Interviewer: The target is Protein DPCD, from Chytriomycetaceae; the sequence here may be one domain of it.
Target sequence: MISSGQTSLTPTQVIRDGRRIIHAILSDGTEQIEEFDAKTEVLLVRKLRKKSVLGKEGPWHYEVGEEPAKEAHAKKFMDEISEAVGAPQVSRRDTLKAFVFRIRNLPYDTSVYNVTTEGSQIVVRTTNKKYFTRLSITDLDRINYKSLQQSSLSIEHQAETLIITYLKPAEILEKERKERDERKKQQQAEATKSAASSSEKVNKINDECKTQ
The binder is a 94-residue miniprotein.
Starting binder sequence: NPPEEEEEERRYQQLRREVEQLFQQLFQKMQQQEQRQRQQHPHNQQEQQQQEEQQRKLRLVQKLYEFFQELMREGDDDEELLEEMIEILKWMLR

Modelled complex:
Amino acid sequence: MISSGQTSLTPTQVIRDGRRIIHAILSDGTEQIEEFDAKTEVLLVRKLRKKSVLGKEGPWHYEVGEEPAKEAHAKKFMDEISEAVGAPQVSRRDTLKAFVFRIRNLPYDTSVYNVTTEGSQIVVRTTNKKYFTRLSITDLDRINYKSLQQSSLSIEHQAETLIITYLKPAEILEKERKERDERKKQQQAEATKSAASSSEKVNKINDECKTQ
Amino acid sequence: NPPEEEEEERRYQQLRREVEQLFQQLFQKMQQQEQRQRQQHPHNQQEQQQQEEQQRKLRLVQKLYEFFQELMREGDDDEELLEEMIEILKWMLR
Repeated sequence: MISSGQTSLTPTQVIRDGRRIIHAILSDGTEQIEEFDAKTEVLLVRKLRKKSVLGKEGPWHYEVGEEPAKEAHAKKFMDEISEAVGAPQVSRRDTLKAFVFRIRNLPYDTSVYNVTTEGSQIVVRTTNKKYFTRLSITDLDRINYKSLQQSSLSIEHQAETLIITYLKPAEILEKERKERDERKKQQQAEATKSAASSSEKVNKINDECKTQ
Repeated sequence: NPPEEEEEERRYQQLRREVEQLFQQLFQKMQQQEQRQRQQHPHNQQEQQQQEEQQRKLRLVQKLYEFFQELMREGDDDEELLEEMIEILKWMLR
């Protein structure tokens, strides 16, 4: 069974406000929080916090999703500067079948974007030479998937946003399927434990003579 | 210090130096642009609007620089913020 990340401890799971929130400590001590839509199991947030050398909690680094502005003054300031200067902003928001990156504030014509694979990275260039970036798919890096396939890559550009879609390889789809099944088993085990506890309470109320 | 802490310190100092170099380049570019504008003296609304936009950009760069200095004074070693600054500064230098 392939677990989510290389954890040294059993991850904890909480369902809150329609999201399944998984809290794990990775093998290198990195703290990971993932939030899945409880119905669809689409990954909405993955954020990481490195083990602090100084004993203080460090900042969250978002691999998937965006940090809420109200939680980080520094992030809000940087976002305001980026927007004021028209700088492109990259975010990742996957589907069940694809890794998806969105790059906002890219105003150029659709024909200008050249998006290719180079080794383990997606390379975004414009023919007018005004924009360049490299995107890493951390899920694939973690399983040492070193050669991205150009045939899995597609782009769409609308409303000044470049949408870059990379289809998940079969081994990632299977890994994610197993992880979804395991989360459901853990949820069912918690529900059974809760129901068994309630049943014992009812039995005590119903005057079983040989039990208190 | 353990070797892992030494590598993180090296990476942090590398990022810090890159941010400082990008600010220096950007301020130098903006100073040259301001000097050229002084010598030409604006004669119409389009030229005046260009000067106002340039002053707005300068204020944004100064705000970002002050934020960078505050991070350095507090010893904040958030490498992701430094990397984000690098991307913004490179964008402004394009």
Both the complex structures and the verdicts on binding are computed from models, not measured. Round one combines E80F, E84S and R94V. Does this set affect how the binder is predicted to bind?

Designer: In the starting binder, E80 and E84 sit on helix 3. E80 hydrogen-bonds to the target's H61 and rests against it. E84 pairs with the target's K75 and touches M78, but lies close to the like-charged D79. R94, in the end loop, only grazes the target's K130. As for the effect, it seems there is one: predicted binding improves, and all three substitutions carry forward. F80 still covers H61, S84 just grazes M78, and V94 now rests on K130. One likely gain is relief from the repulsion between E84 and D79, though the set doesn't separate the three contributions.

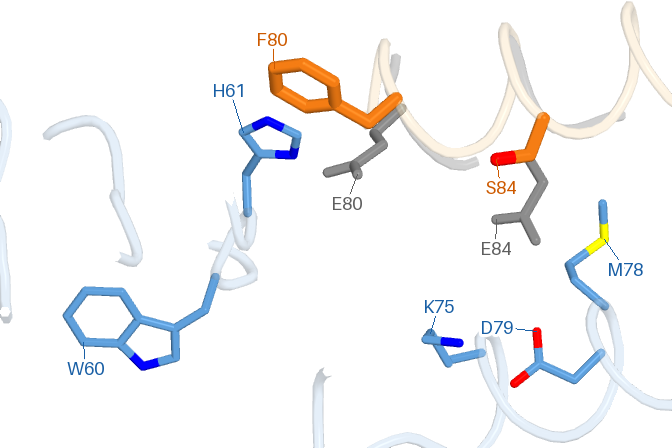
Close-up of E84S and E80F, with the old side chains gray, the new ones orange and the target's W60, H61, K75, M78 and D79 blue. In every panel, a dashed line is a polar contact in that particular model; a bond that most other predictions lack is treated as absent in the text.

Interviewer: Round two adds P2L, L71Q and D77K to that design. Is predicted binding better afterwards, or not?

Designer: None of the three old residues has a steady target contact: P2 is on helix 1, L71 on helix 2, and D77 in the loop before helix 3. Better, yes, according to the prediction, so this becomes the best design so far. The new residues don't reach the target either. Elsewhere, the binder's K63 now lies against the target's F77, while its E8 loses a salt bridge with K50. These contacts don't really explain the gain.

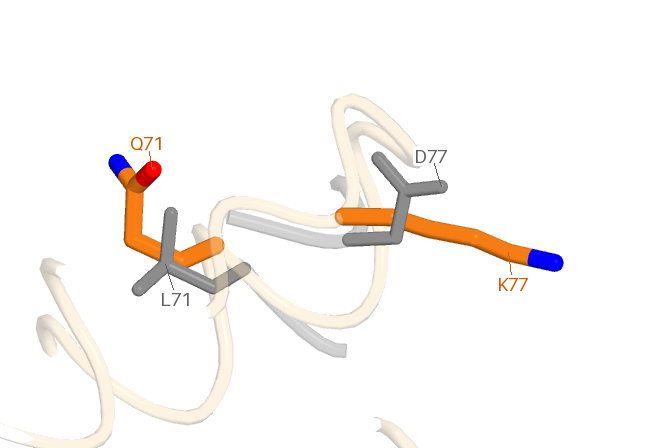
Close-up of D77K and L71Q, old side chains gray and new ones orange, with no target residue close enough to be drawn.

Interviewer: Round three is Q37F, F80E and E87K. Does it raise predicted binding?

Designer: Q37, on helix 1, has no steady contact. F80 lies against the target's H61, and E87, also on helix 3, just brushes T133. It doesn't; the model lowers binding sharply, and the best design so far stands. E80 recovers its hydrogen bond to H61 and still touches it, K87 loses T133, and V94 comes away from K130. Perhaps a nonpolar ring suits the H61 site better than a charged chain, but three changes arrive together.

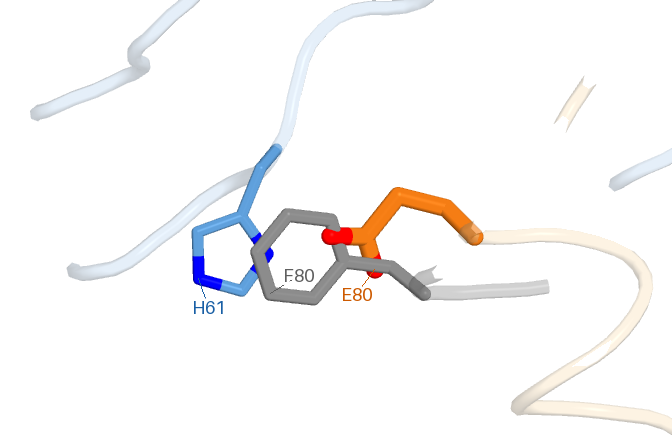
Close-up of F80E, old side chain gray and new one orange, beside the target's H61 in blue.

Interviewer: For round four I need a short answer: what is the expected effect of K63A, D78Y and E87G on binding?

Designer: On helix 2, K63 lies along the target's F77. D78, in the loop before helix 3, touches P59, and E87 brushes T133. The set is expected to diminish binding, by a large margin, and isn't kept. A63 hardly reaches F77, Y78 covers both G58 and P59, and G87 touches nothing steadily. The extra contact from Y78 evidently isn't enough in the model. Glycine tends to loosen helices, so E87G may contribute to the loss.

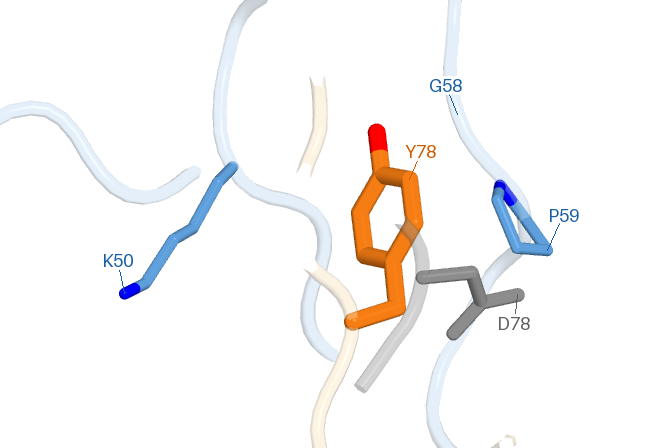
Close-up of D78Y, old side chain gray and new one orange, near the target's K50, G58 and P59 in blue.

Interviewer: Round five is R56D, F67M and M92V. Is this variant going to bind the target worse?

Designer: R56 and F67 are on helix 2. The first hydrogen-bonds to the backbone of the target's A84; the second sits among A74, F77 and M78. M92, on helix 3, covers V85. Yes, worse, and by a lot in the prediction, so the best design so far is unchanged. D56 loses its contact, while M67 and V92 still touch the same target residues as before. The missing aromatic ring at 67 may matter, although the set can't prove it.

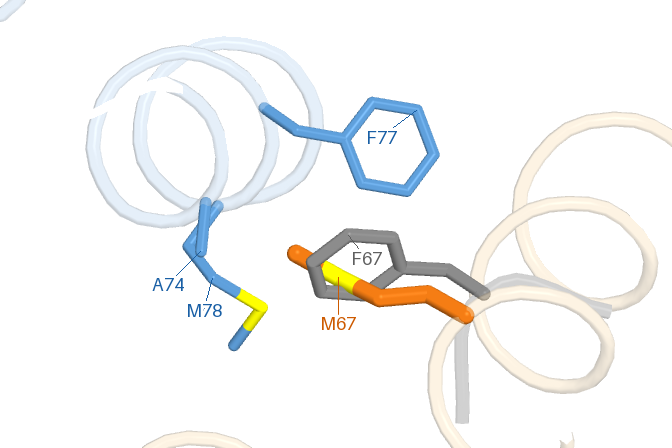
Close-up of F67M, old side chain gray and new one orange, with the target's A74, F77 and M78 in blue.

Interviewer: Round six is R56M, K63F and I88F. Does it affect how the binder is predicted to bind?

Designer: R56 bonds to the A84 backbone, K63 lies on the target's F77, and I88, on helix 3, fits against I81 and S82. It seems to: predicted binding weakens greatly, and the set is dropped. The model can't place this variant reliably, so there are no new contacts to interpret. Phenylalanine is bulkier than isoleucine, so crowding at 88 is possible, but that is only a guess.

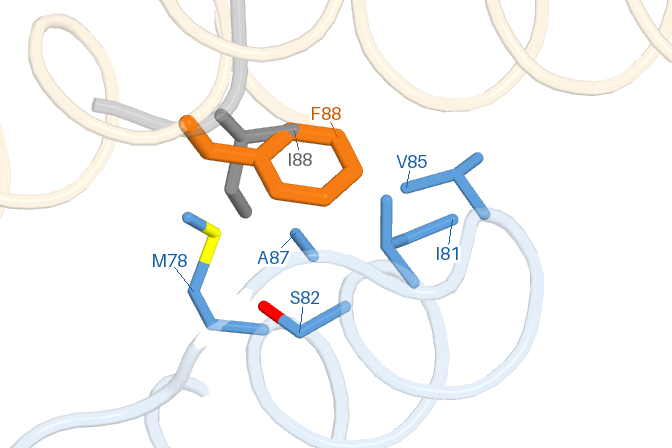
Close-up of I88F, the variant laid onto the earlier design's pose, old side chain gray and new one orange, with the target's M78, I81, S82, V85 and A87 in blue.

Interviewer: Round seven is R56V, E79W and M92A. Is predicted binding better after it, or not?

Designer: R56 again holds the A84 backbone, E79 at the start of helix 3 forms a salt bridge with the target's K50, and M92 covers V85. Not better; it's much worse in the prediction, and the previous best remains. All three new residues lose their steady contacts, and V94 leaves K130. A new salt bridge between the binder's D76 and the target's K56 doesn't make up for that. Uncharged tryptophan can't replace glutamate's pairing with K50, which is one plausible cost.

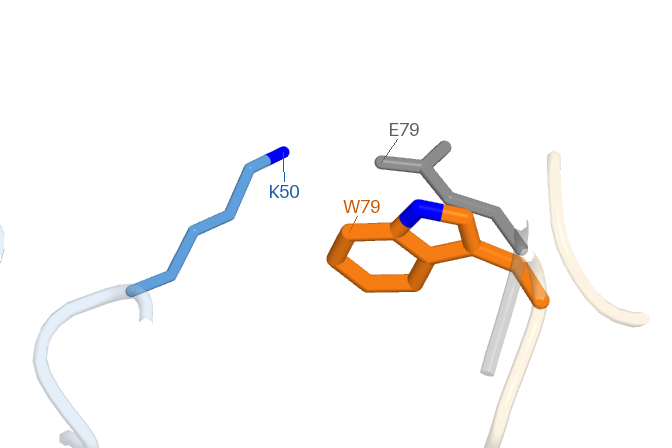
Close-up of E79W, old side chain gray and new one orange, near the target's K50 in blue.

Interviewer: Round eight is F80Q, W91F and V94R. Does it raise predicted binding?

Designer: F80 covers the target's H61, and V94 rests on K130. W91, on helix 3, hydrogen-bonds to the backbone of V85 and touches G86, A87, P88 and Y131. It doesn't; the model lowers binding plainly, though not drastically, and the set is set aside. Q80 keeps H61 and adds a hydrogen bond to the Y62 backbone. F91 loses both its hydrogen bond and Y131, and R94 only grazes K129, K130 and F132. Placing a positive arginine near two lysines probably doesn't help.

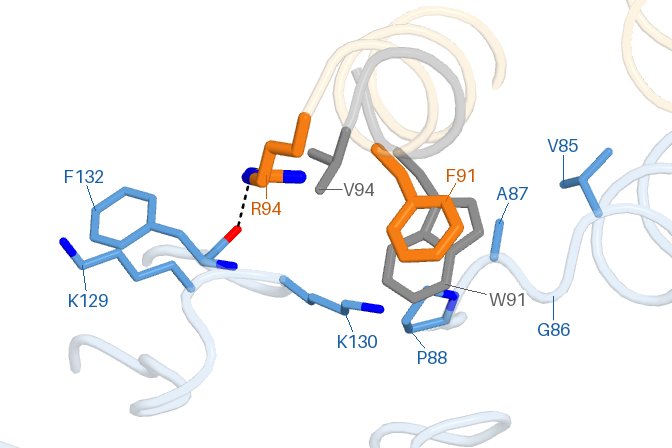
Close-up of W91F and V94R, old side chains gray and new ones orange, with the target's V85, G86, A87, P88, K129, K130 and F132 in blue.

Interviewer: What is the expected effect on binding of round nine, E5K, F67Y and L81F?

Designer: E5, on helix 1, has no steady contact. F67 sits among the target's A74, F77 and M78, and L81, on helix 3, touches A74 and M78. Expected to diminish binding, and strongly, so nothing carries forward. K5 still touches nothing, while Y67 and F81 both lose A74. R56 and K63 also lose their contacts. Tyrosine keeps the ring but adds a polar hydroxyl, which may suit this greasy patch poorly.

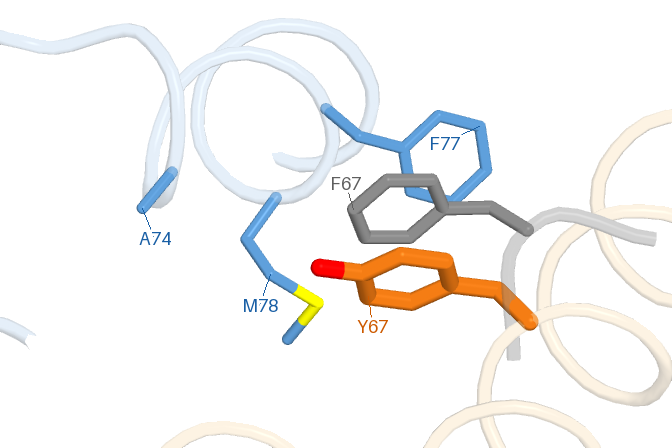
Close-up of F67Y, old side chain gray and new one orange, with the target's A74, F77 and M78 in blue.

Interviewer: Round ten is E8N, L60E and K63D. Is this one going to bind the target worse?

Designer: E8, on helix 1, only grazes the target's K50. L60, on helix 2, covers A84 and V85, and K63 lies on F77. No, about equally, by the model's estimate; with no gain, the best design so far is kept. N8 still grazes K50, E60 touches I81 and A84, and D63 hardly reaches F77. R56 also loses its bond to A84, and I88 loses S82. The contacts don't show why a charge at 60 is tolerated.

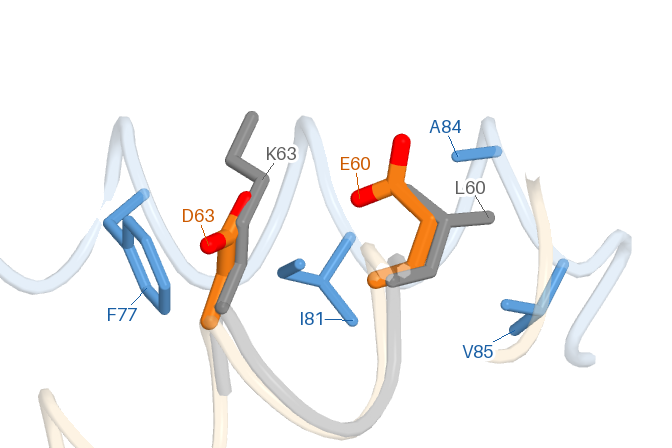
Close-up of L60E and K63D, old side chains gray and new ones orange, with the target's F77, I81, A84 and V85 in blue.

Interviewer: Round eleven is P3T, F80Q and I88L. Does it affect predicted binding?

Designer: P3, on helix 1, touches nothing steadily; F80 covers the target's H61, and I88 fits against I81 and S82. It seems to: binding is predicted to weaken, by a clear but not large amount, and the set isn't adopted. T3 remains idle. Q80 hydrogen-bonds to both H61 and the Y62 backbone, while L88 keeps I81 but loses S82. Those polar bonds may not repay the loss of a nonpolar ring at 80.

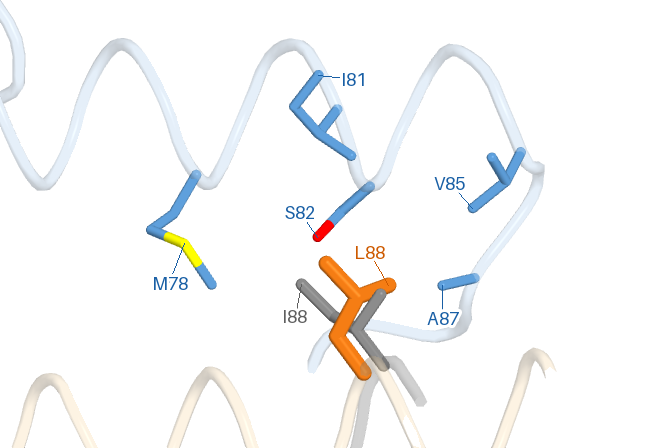
Close-up of I88L, old side chain gray and new one orange, with the target's M78, I81, S82, V85 and A87 in blue.

Interviewer: Round twelve is E5Q, F67I and F80Y. Is predicted binding better, or not?

Designer: E5 is idle, F67 fills the space by the target's A74, F77 and M78, and F80 covers H61. Not better; the prediction is far worse, and the best design so far holds. Y80 still covers H61, but I67 only grazes A74, F77 and I81, and I88 loses its contacts. Isoleucine is smaller than phenylalanine and has no ring, so it probably fills the site less well.

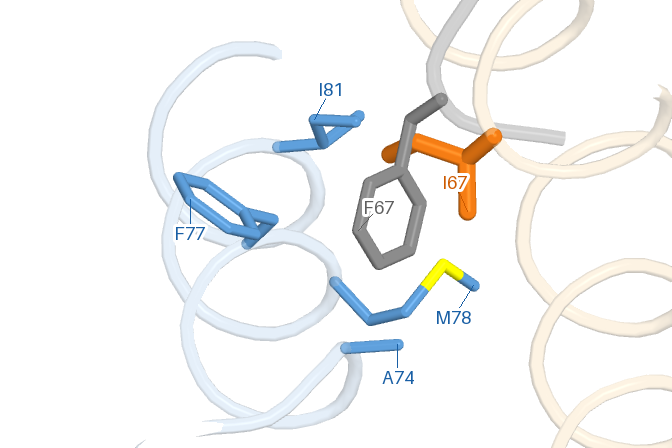
Close-up of F67I, old side chain gray and new one orange, with the target's A74, F77, M78 and I81 in blue.

Interviewer: Round thirteen is E79D, L81Y and I88H. Does it raise predicted binding?

Designer: E79 pairs with the target's K50, L81 touches A74 and M78, and I88 touches I81 and S82. It doesn't; it lowers it heavily in the model, and the set is rejected. No trustworthy placement emerges, so the new contacts can't be read. Histidine is more polar than isoleucine, a plausible mismatch at 88, but nothing here isolates it.

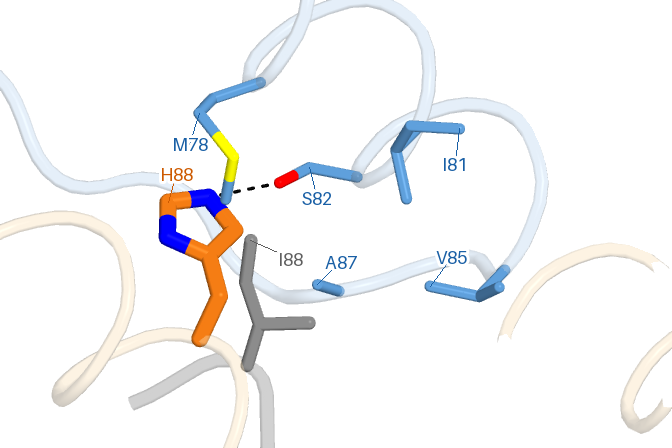
Close-up of I88H, old side chain gray and new one orange, with the target's M78, I81, S82, V85 and A87 in blue.

Interviewer: And the expected effect of round fourteen, E79I, F80Q and I88L?

Designer: E79 holds the salt bridge to the target's K50, F80 covers H61, and I88 touches I81 and S82. Expected to diminish binding, plainly rather than drastically, so the best design so far stays. I79 reaches nothing steadily, while Q80 and L88 keep their predecessors' contacts. Losing the charge pairing with K50 is a reasonable suspect.

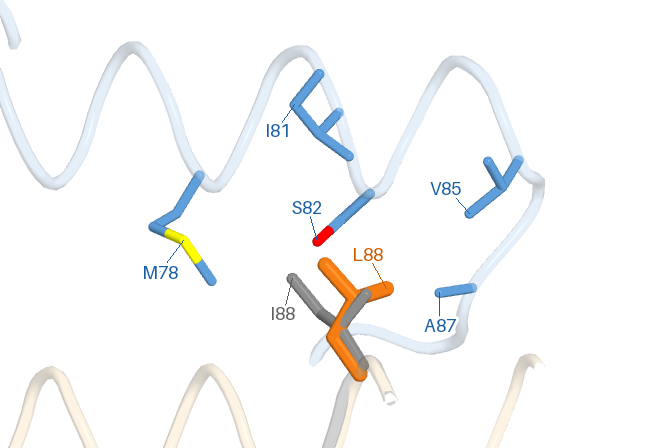
Close-up of I88L, old side chain gray and new one orange, with the target's M78, I81, S82, V85 and A87 in blue.

Interviewer: Round fifteen is E5L, F67V and M85H. Is this variant going to bind the target worse?

Designer: E5 is idle, F67 sits among the target's A74, F77 and M78, and M85, on helix 3, covers M78. Yes, much worse in the prediction, and it isn't carried forward. L5 gains V53 and H85 keeps M78, but V67 loses A74 and I88 loses I81. Valine is much smaller than phenylalanine, which may leave the site at 67 underfilled.

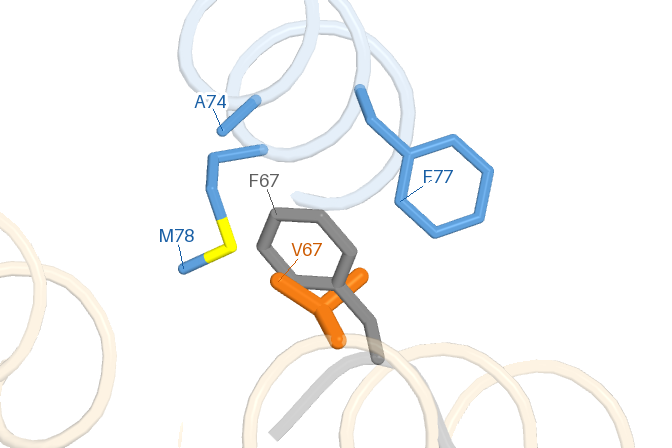
Close-up of F67V, old side chain gray and new one orange, with the target's A74, F77 and M78 in blue.

Interviewer: Which design comes out on top?

Designer: The one from round two, carrying E80F, E84S, R94V, P2L, L71Q and D77K. It is predicted to bind far better than the starting design, and the model is confident of its interface.
Best binder sequence: NLPEEEEEERRYQQLRREVEQLFQQLFQKMQQQEQRQRQQHPHNQQEQQQQEEQQRKLRLVQKLYEFFQEQMREGDKDEFLLESMIEILKWMLV

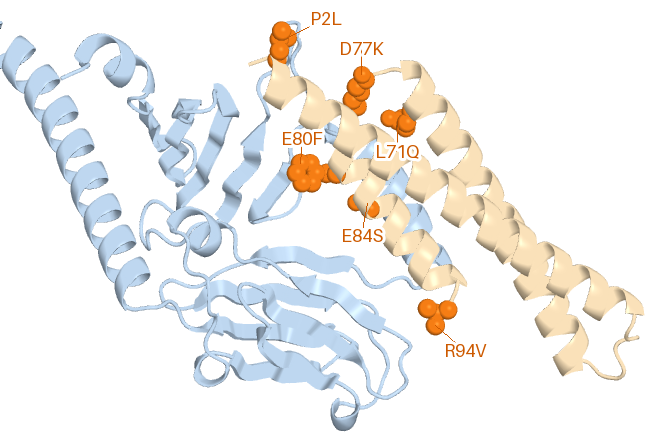
The whole complex, target pale blue and binder pale orange, with the side chains that differ from the start shown as orange spheres.

Interviewer: So what does this target want from a binder?

Designer: The predictions favor a greasy face on helices 2 and 3, laid against the target's helical stretch from A74 to V85. Phenylalanine at 67 is the most consistent signal: methionine, tyrosine, isoleucine and valine all appear in sets with large predicted losses, though always with other changes. Isoleucine at 88 and leucine at 81 also look worth keeping, as does methionine at 85 and 92, on thinner evidence.

Around that face, the predictions favor phenylalanine at 80 against H61; glutamate, glutamine and tyrosine there all come in losing sets. They also favor glutamate at 79 to pair with K50, tryptophan at 91 near V85 to P88, and valine rather than arginine at 94, beside the lysines.

Some positions look more forgiving. L60E and K63D together leave predicted binding flat, even with R56's hydrogen bond gone, so a contact isn't proof of importance. What to avoid is shrinking or adding polarity to the greasy core, putting positive charge near K129 and K130, or trusting a new hydrogen bond to repay lost nonpolar cover. Since the substitutions come in threes, each of these lessons is a lead to test singly.